Client: The target is a bacterial DUF1330 domain-containing protein, or possibly one domain of it.

Target sequence: MSNAYVIGHITVKDADKWSQYREQVPATLEPWGAELLLRANLARVLDGTHAHTDTVVIRFPDLAAANGWHESAAYQALIPLRQSAADIDLLIFQE

Starting minibinder: QSFREMFRGMTPEEIAEYSMKFQLEMRKEAEESENAEERLELLPDFAKAFTGMYRALLAGDEEAFDAYVEEFEKLYEEFEAAR

In silico complex, binder last:
Amino acid sequence: MSNAYVIGHITVKDADKWSQYREQVPATLEPWGAELLLRANLARVLDGTHAHTDTVVIRFPDLAAANGWHESAAYQALIPLRQSAADIDLLIFQE
Amino acid sequence: QSFREMFRGMTPEEIAEYSMKFQLEMRKEAEESENAEERLELLPDFAKAFTGMYRALLAGDEEAFDAYVEEFEKLYEEFEAAR
């Protein structure tokens, strides 16, 4: 089965709430076999446009796992906190 | 006893917590199955059913809650049959 990747492009609005969100996300990932691959800050836009300042990349063993995680009650329950904490583009890519 | 009785005794937070344990167990079982791909593809549907239950409890919507429990039970039968 092909790996899937969740990529989040993030602009933090409330640092304390973002910290609270980030502390709770790992537990939601565990049932889905996920691995955090990257947490990085935007250094420079080389070409094109990109509005966000932070990026995370999470690998899942397949598309079903990535979709299941996002649709899970545990993650969905965190979305109000996430929305108050940051603006985010959250995307799934499949190899 | 039954899934229906168990879920009706839970708070929204308990549904969310149970769903994480359930998904971990079902993923493990599916990966060991002869029909692993078929079983794995049901896991997002289980997640939708749990999220439906979670939201229905928050809203006090008993009809929606019961419908999502029925969907869960149907998915569980499909998962078992797929072995």
């Amino acid at each position: 089965m092909s790996n899937a990747y969740v990529i989040g492009h993030i602009t933090v609005k409330d640092a304390d709430k973002w910290s609270q969100y980030r502390e709770q996300v790992p537990a939601t990932l565990e049932p889905w076999g996920a691995e955090l691959l990257l947490r990085a800050n935007l250094a420079r836009v080389l070409d094109g446009t990109h509005a966000h300042t932070d990026t995370v990349v999470i690998r899942f063993p397949d598309l079903a796992a990535a979709n299941g995680w996002h649709e899970s009650a545990a993650y969905q329950a965190l979305i109000p906190l996430r929305q108050s904490a940051a603006d985010i583009d959250l995307l799934i890519f499949q190899e | 006893q039954s899934f229906r009785e168990m879920f009706r005794g839970m708070t929204p937070e308990e549904i969310a917590e149970y769903s994480m344990k359930f998904q971990l167990e079902m993923r493990k079982e599916a990966e060991e199955s002869e029909n692993a791909e078929e079983r794995l593809e049901l896991l997002p549907d289980f997640a939708k059913a749990f999220t439906g239950m979670y939201r229905a409890l928050l809203a006090g919507d008993e009809e929606a809650f019961d419908a999502y429990v029925e969907e869960f039970e149907k998915l569980y039968e499909e998962f078992e049959a797929a072995r």

Consultant: All structures and binding effects here are inferred by computation rather than observed.

Client: What does the first trial, L43V, do to the binder?

Consultant: It is predicted to impair binding. In the parent, the best design so far, Leu43 of helix 3 rests against the target's Trp32. With valine, the complex cannot be modelled reliably. The shorter side chain may fall short of the aromatic ring.

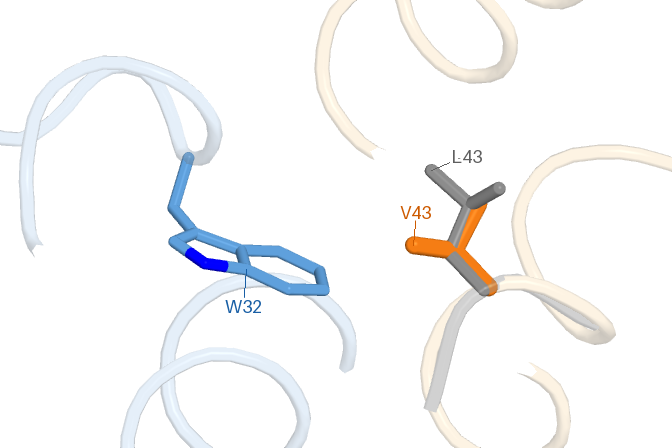
L43V near target Trp32, overlaid on the parent's pose, with the old side chain gray, the new one orange and the target blue. In every panel, a dashed line is a polar contact in that particular model; the description keeps to bonds found in a majority of the models.

Client: And K48F, in the same helix?

Consultant: That is inferior by the score. Lys48 lies against the target's Glu71, whereas the phenylalanine variant has no dependable placement. A flexible, positive side chain probably suits this acidic neighbour better than a rigid, nonpolar ring.

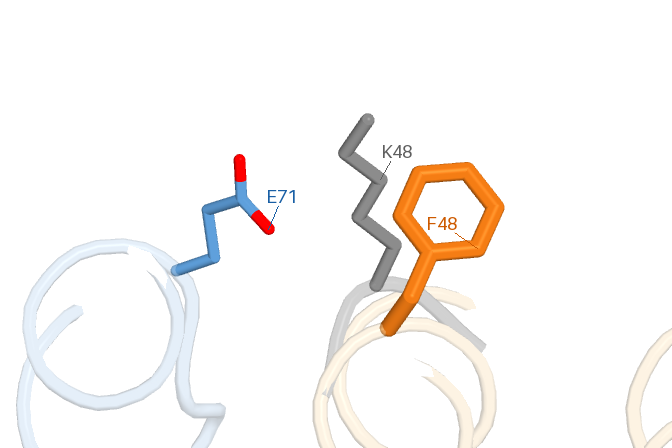
K48F beside target Glu71.

Client: What happens with A47G?

Consultant: The score is about level. Ala47 nestles against the target's Trp32, Gly68 and Glu71, while glycine only grazes Trp32 and Glu71. Binder Leu43, Pro44 and Lys48 also lose contacts, but Pro44 picks up target Trp32 and Leu24 reaches target Glu30, which may compensate. The parent keeps alanine.

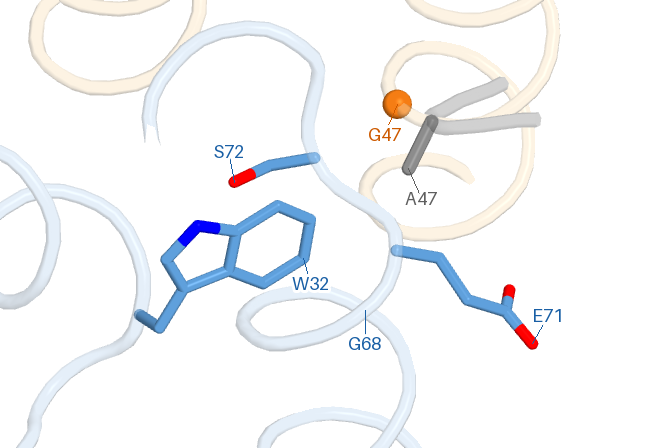
A47G with target Trp32, Gly68, Glu71 and Ser72.

Client: How does F50M fare?

Consultant: Predicted binding is essentially unchanged, so Phe50 stays. Either side chain at this helix 3 position merely brushes the target's Ala73. Binder Thr51 gains a contact with that alanine, to no evident benefit.

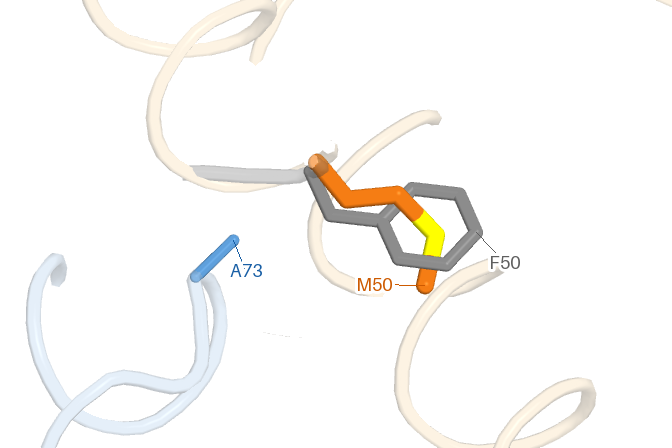
F50M near target Ala73.

Client: What about R27N, in helix 2?

Consultant: The replacement is predicted to impair binding. Arg27 forms a salt bridge with Asp62 in a target loop. Asparagine is too short and lacks the charge to reproduce that pairing, which may be why the variant's binding position is uncertain.

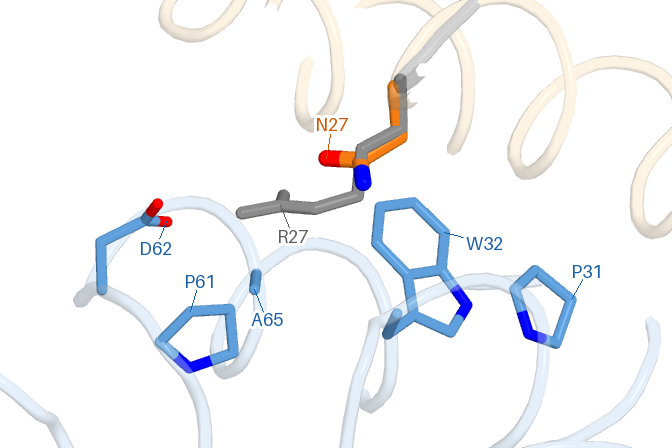
R27N overlaid on the parent's pose, with target Pro31, Trp32, Pro61, Asp62 and Ala65.

Client: And R27L?

Consultant: It is far inferior by the score, again without a trustworthy complex. Leucine offers a nonpolar surface but nothing to pair with the target's Asp62. Both replacements here suggest that arginine's charge and reach matter.

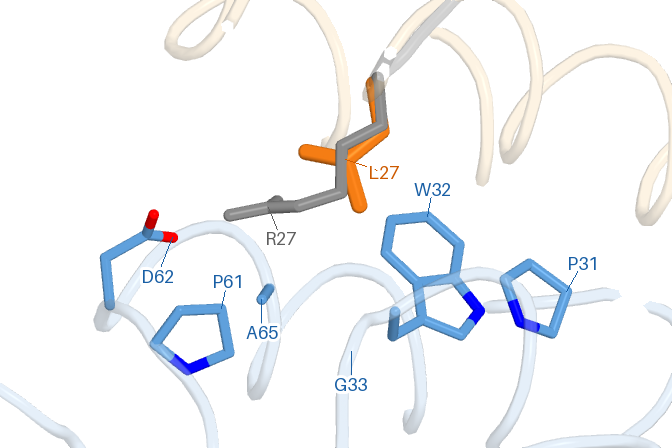
R27L overlaid on the parent's pose, with target Pro31, Trp32, Pro61 and Asp62 among its neighbours.

Client: What does A16I do?

Consultant: It is predicted to improve binding greatly. Ala16, in helix 2, touches the target's Ala73; isoleucine spans both Ala73 and Ala74, although binder Tyr54 loses its contact with Ala73. Small alanines leave room for a partner's side chain, and isoleucine plausibly covers this nonpolar patch more fully. This variant becomes the parent.

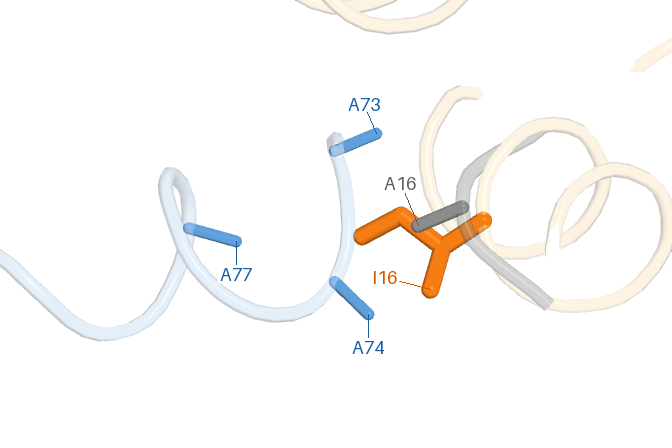
A16I with target Ala73, Ala74 and Ala77.

Client: What follows from I16Y at that position?

Consultant: By the score, it is far inferior. Tyrosine keeps the target's Ala74 but gives up Ala73, which binder Thr51 and Tyr54 now lean on. Binder Met20 loses Ala74, and Arg27 and Leu43 lose target Trp32. The ring appears to unsettle the wider fit, so the patch probably prefers moderate bulk.

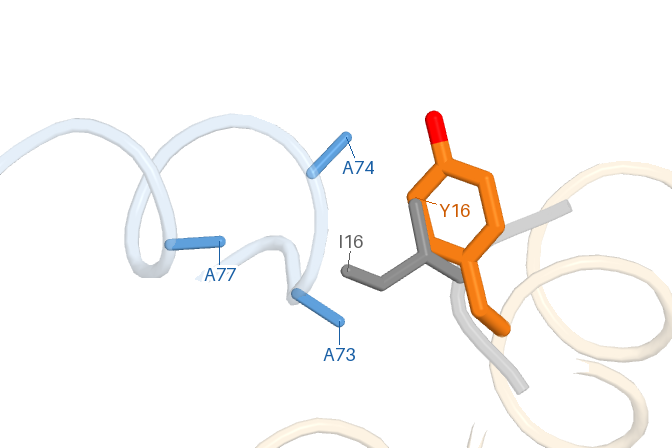
I16Y with target Ala73, Ala74 and Ala77.

Client: How about S19Y?

Consultant: A large impairment of binding is predicted. Ser19, in helix 2, only skims the target's Ala73, and with tyrosine no convincing arrangement emerges. A light contact need not mean spare room: the ring may crowd the gap between the proteins.

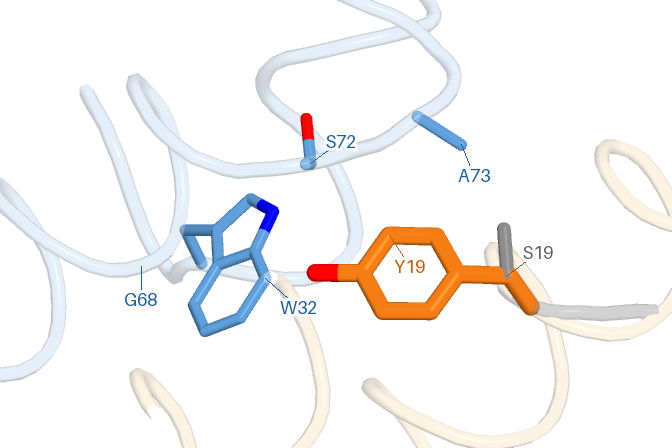
S19Y overlaid on the parent's pose, with target Trp32, Gly68, Ser72 and Ala73.

Client: What does R27L do with Ile16 present?

Consultant: It is again far inferior by the score. In this parent, Arg27 lies against the target's Trp32 as well as bridging to Asp62. The leucine variant cannot be placed with confidence, suggesting that Ile16 does not make up for losing the arginine.

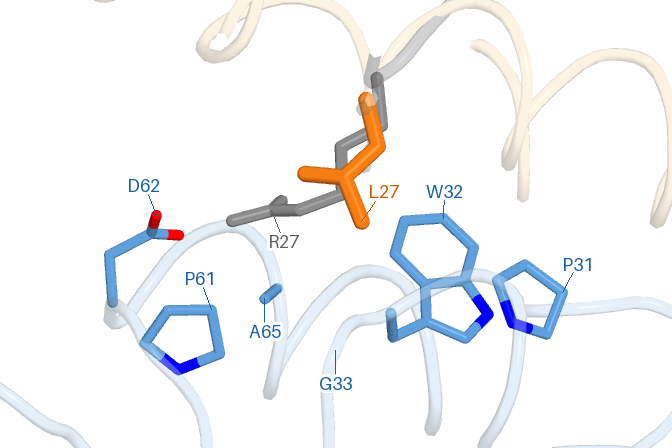
R27L overlaid on the Ile16 parent's pose, with target Pro31, Trp32, Pro61 and Asp62 among its neighbours.

Client: And M20Q?

Consultant: This is predicted to improve binding. Met20, in helix 2, sits against the target's Pro31 and Ala74. Glutamine retains those contacts and adds a hydrogen bond to the backbone of target Ala27. Its similar length probably preserves the fit while its amide supplies a polar anchor. The parent now carries Ile16 and Gln20.

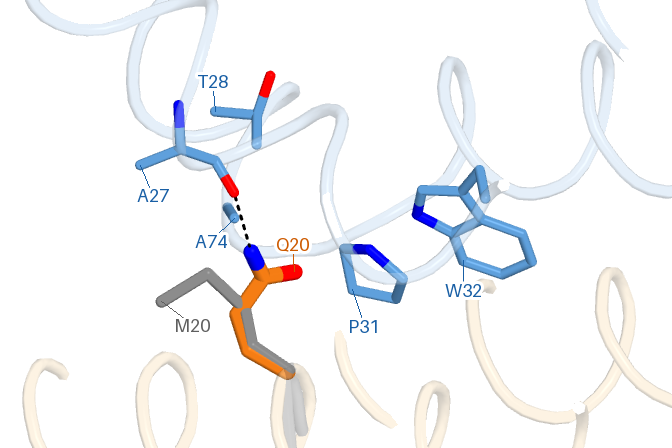
M20Q with target Ala27, Thr28, Pro31, Trp32 and Ala74.

Client: How does Q20L compare?

Consultant: Leucine is inferior by the score. It still meets the target's Pro31 and Ala74 but cannot hydrogen-bond to Ala27. Binder Thr51 gains a contact with target Ala73, while Glu37, Pro44 and Ala47 lose target Met1, Asn67 and Gly68, respectively. The result supports a role for glutamine's amide.

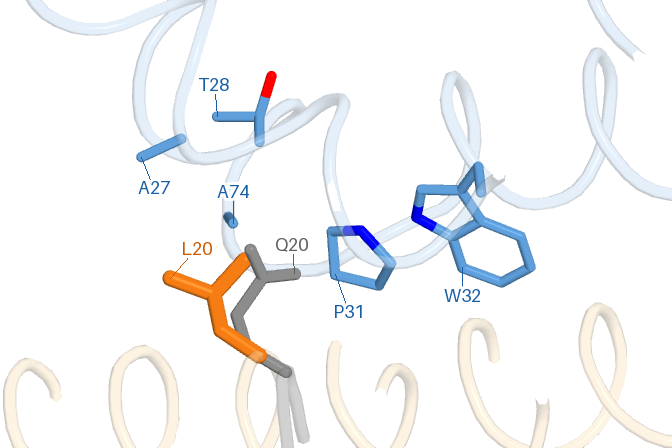
Q20L with target Ala27, Thr28, Pro31, Trp32 and Ala74.

Client: What is the effect of F46M?

Consultant: Little change in binding is predicted. Although position 46 lies in helix 3 among interface residues, neither side chain consistently touches the target. Phe46 is retained.

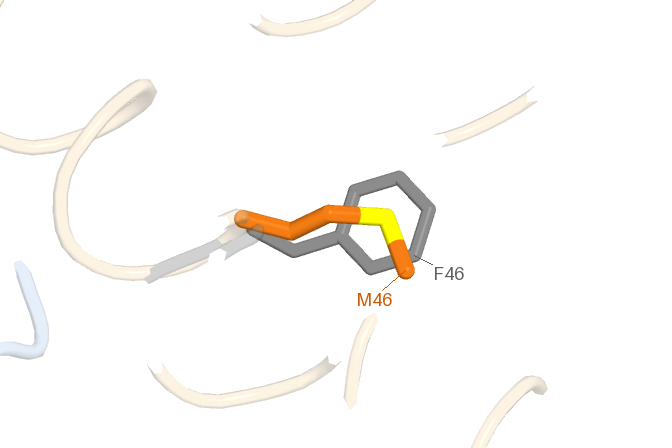
F46M, with no target residue close enough to draw.

Client: What about E37M?

Consultant: It is predicted to impair binding severely. Glu37, in helix 3, contacts the target's Met1, and the methionine variant has no reliable binding position. That contact alone does not explain so large an effect.

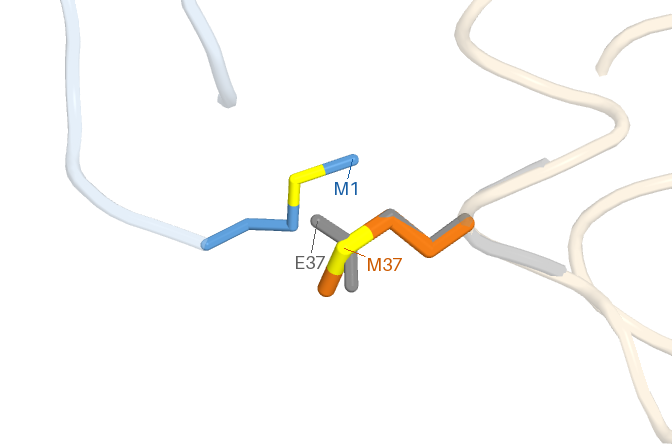
E37M overlaid on the parent's pose, beside target Met1.

Client: And Q20F?

Consultant: The score makes it far inferior, and the complex is left uncertain. Phenylalanine cannot supply glutamine's hydrogen bond to the target's Ala27, and its rigid ring may be too broad for the space by Pro31 and Ala74.

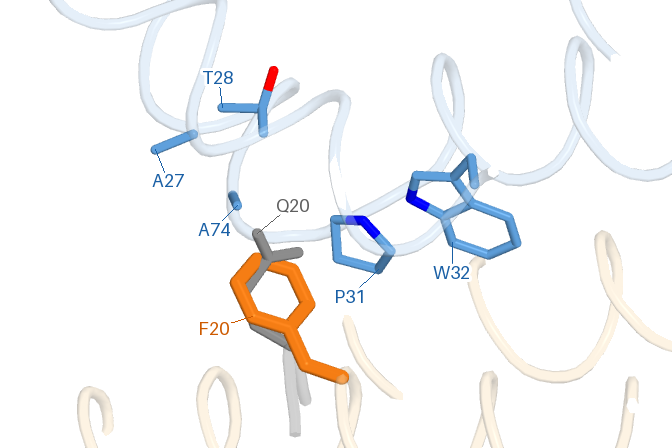
Q20F with target Ala27, Thr28, Pro31, Trp32 and Ala74.

Client: How does S2T turn out?

Consultant: It is about even with the parent by the score. Position 2 is in a loop at the binder's beginning, where neither serine nor threonine holds a contact with the target. Ser2 stays.

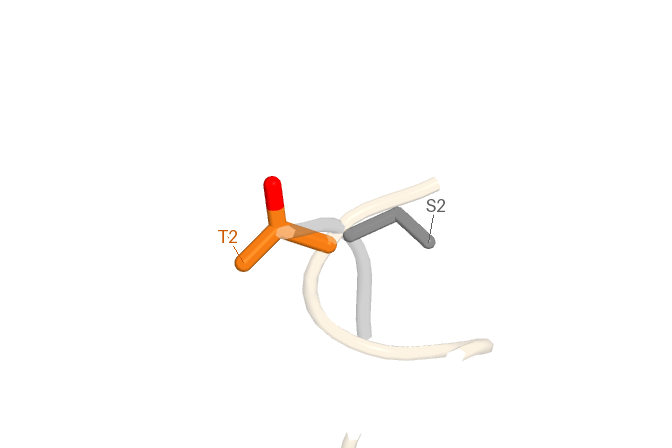
S2T, with no target residue near enough to show.

Client: What happens with Q20P?

Consultant: Proline is predicted to impair binding. It keeps the target's Pro31 but loses Ala74 and the hydrogen bond to Ala27. Binder Leu43 and Ala47 lose target Trp32 and Ser72, respectively, while Tyr54 regains Ala73. Besides lacking glutamine's reach and amide, proline may strain helix 2.

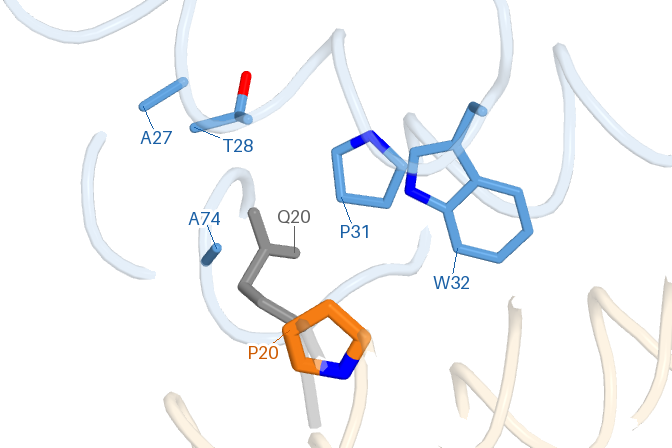
Q20P with target Ala27, Thr28, Pro31, Trp32 and Ala74.

Client: And K48R?

Consultant: Predicted binding stays about the same. Arginine keeps lysine's contact with the target's Glu71 and adds a salt bridge to it. Competition from water may limit what that bridge is worth. Either positive residue seems acceptable, and the parent keeps Lys48.

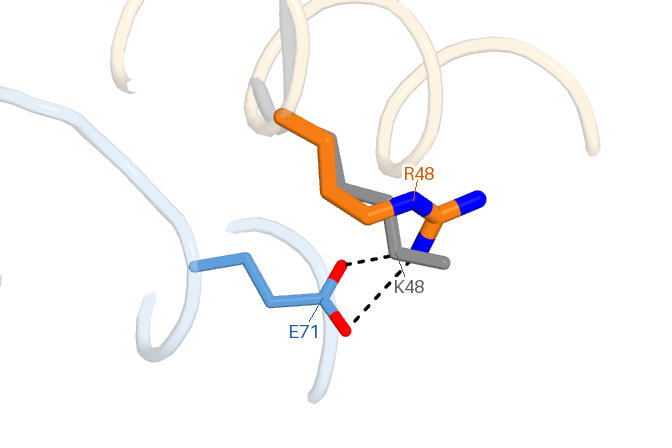
K48R beside target Glu71.

Client: What does R4L do?

Consultant: It makes no appreciable difference to the score. Neither arginine nor leucine at this helix 1 position engages the target in any lasting way, so the lost charge seems unimportant. Arg4 remains.

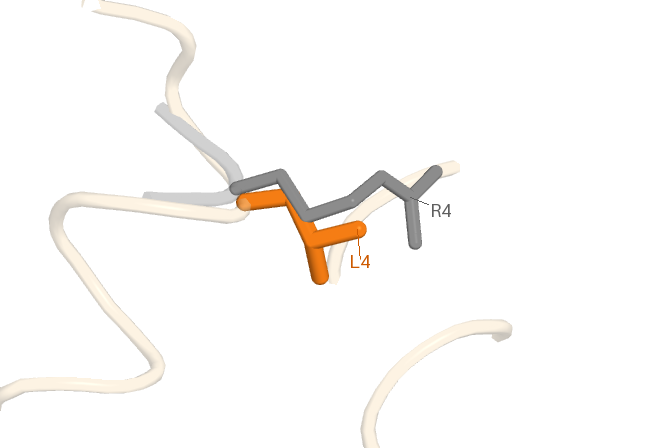
R4L, with no target residue within drawing range.

Client: Which design is best overall?

Consultant: The one carrying A16I+M20Q. It is far superior to the starting design by the score, and its interface is predicted with confidence.

Final sequence: QSFREMFRGMTPEEIIEYSQKFQLEMRKEAEESENAEERLELLPDFAKAFTGMYRALLAGDEEAFDAYVEEFEKLYEEFEAAR

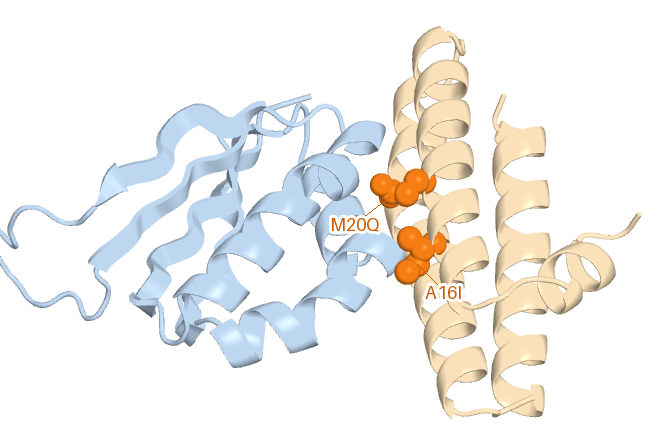
The final complex, with the target pale blue, the binder pale orange and the side chains that differ from the start as orange spheres.

Client: What does this target want from a binder?

Consultant: The predictions favor an interface carried by binder helices 2 and 3. On helix 2, they favor a medium-sized nonpolar isoleucine at 16 over target Ala73 and Ala74, a small residue at 19, glutamine at 20 to hydrogen-bond to the target's Ala27 backbone, and arginine at 27 to pair with target Asp62. Binder Gln23 and Leu24 also cover the target's Pro31 region, though neither is varied here.

On helix 3, they favor keeping Glu37 by target Met1, Leu43 against target Trp32, a small residue at 47, and lysine or arginine at 48 beside target Glu71. Binder Pro44 and Tyr54 add packing, while Thr51 hydrogen-bonds to the target backbone at Glu71 and Ala73, and Arg55 to target Gln76. Those roles rest on the modelled structure alone.

The replacements tried at binder positions 2, 4, 46 and 50 offer little. The predictions argue against aromatic rings at 16, 19, 20 and 48, leucine or proline at 20, shortening Leu43, and removing the charge at 27 or 37.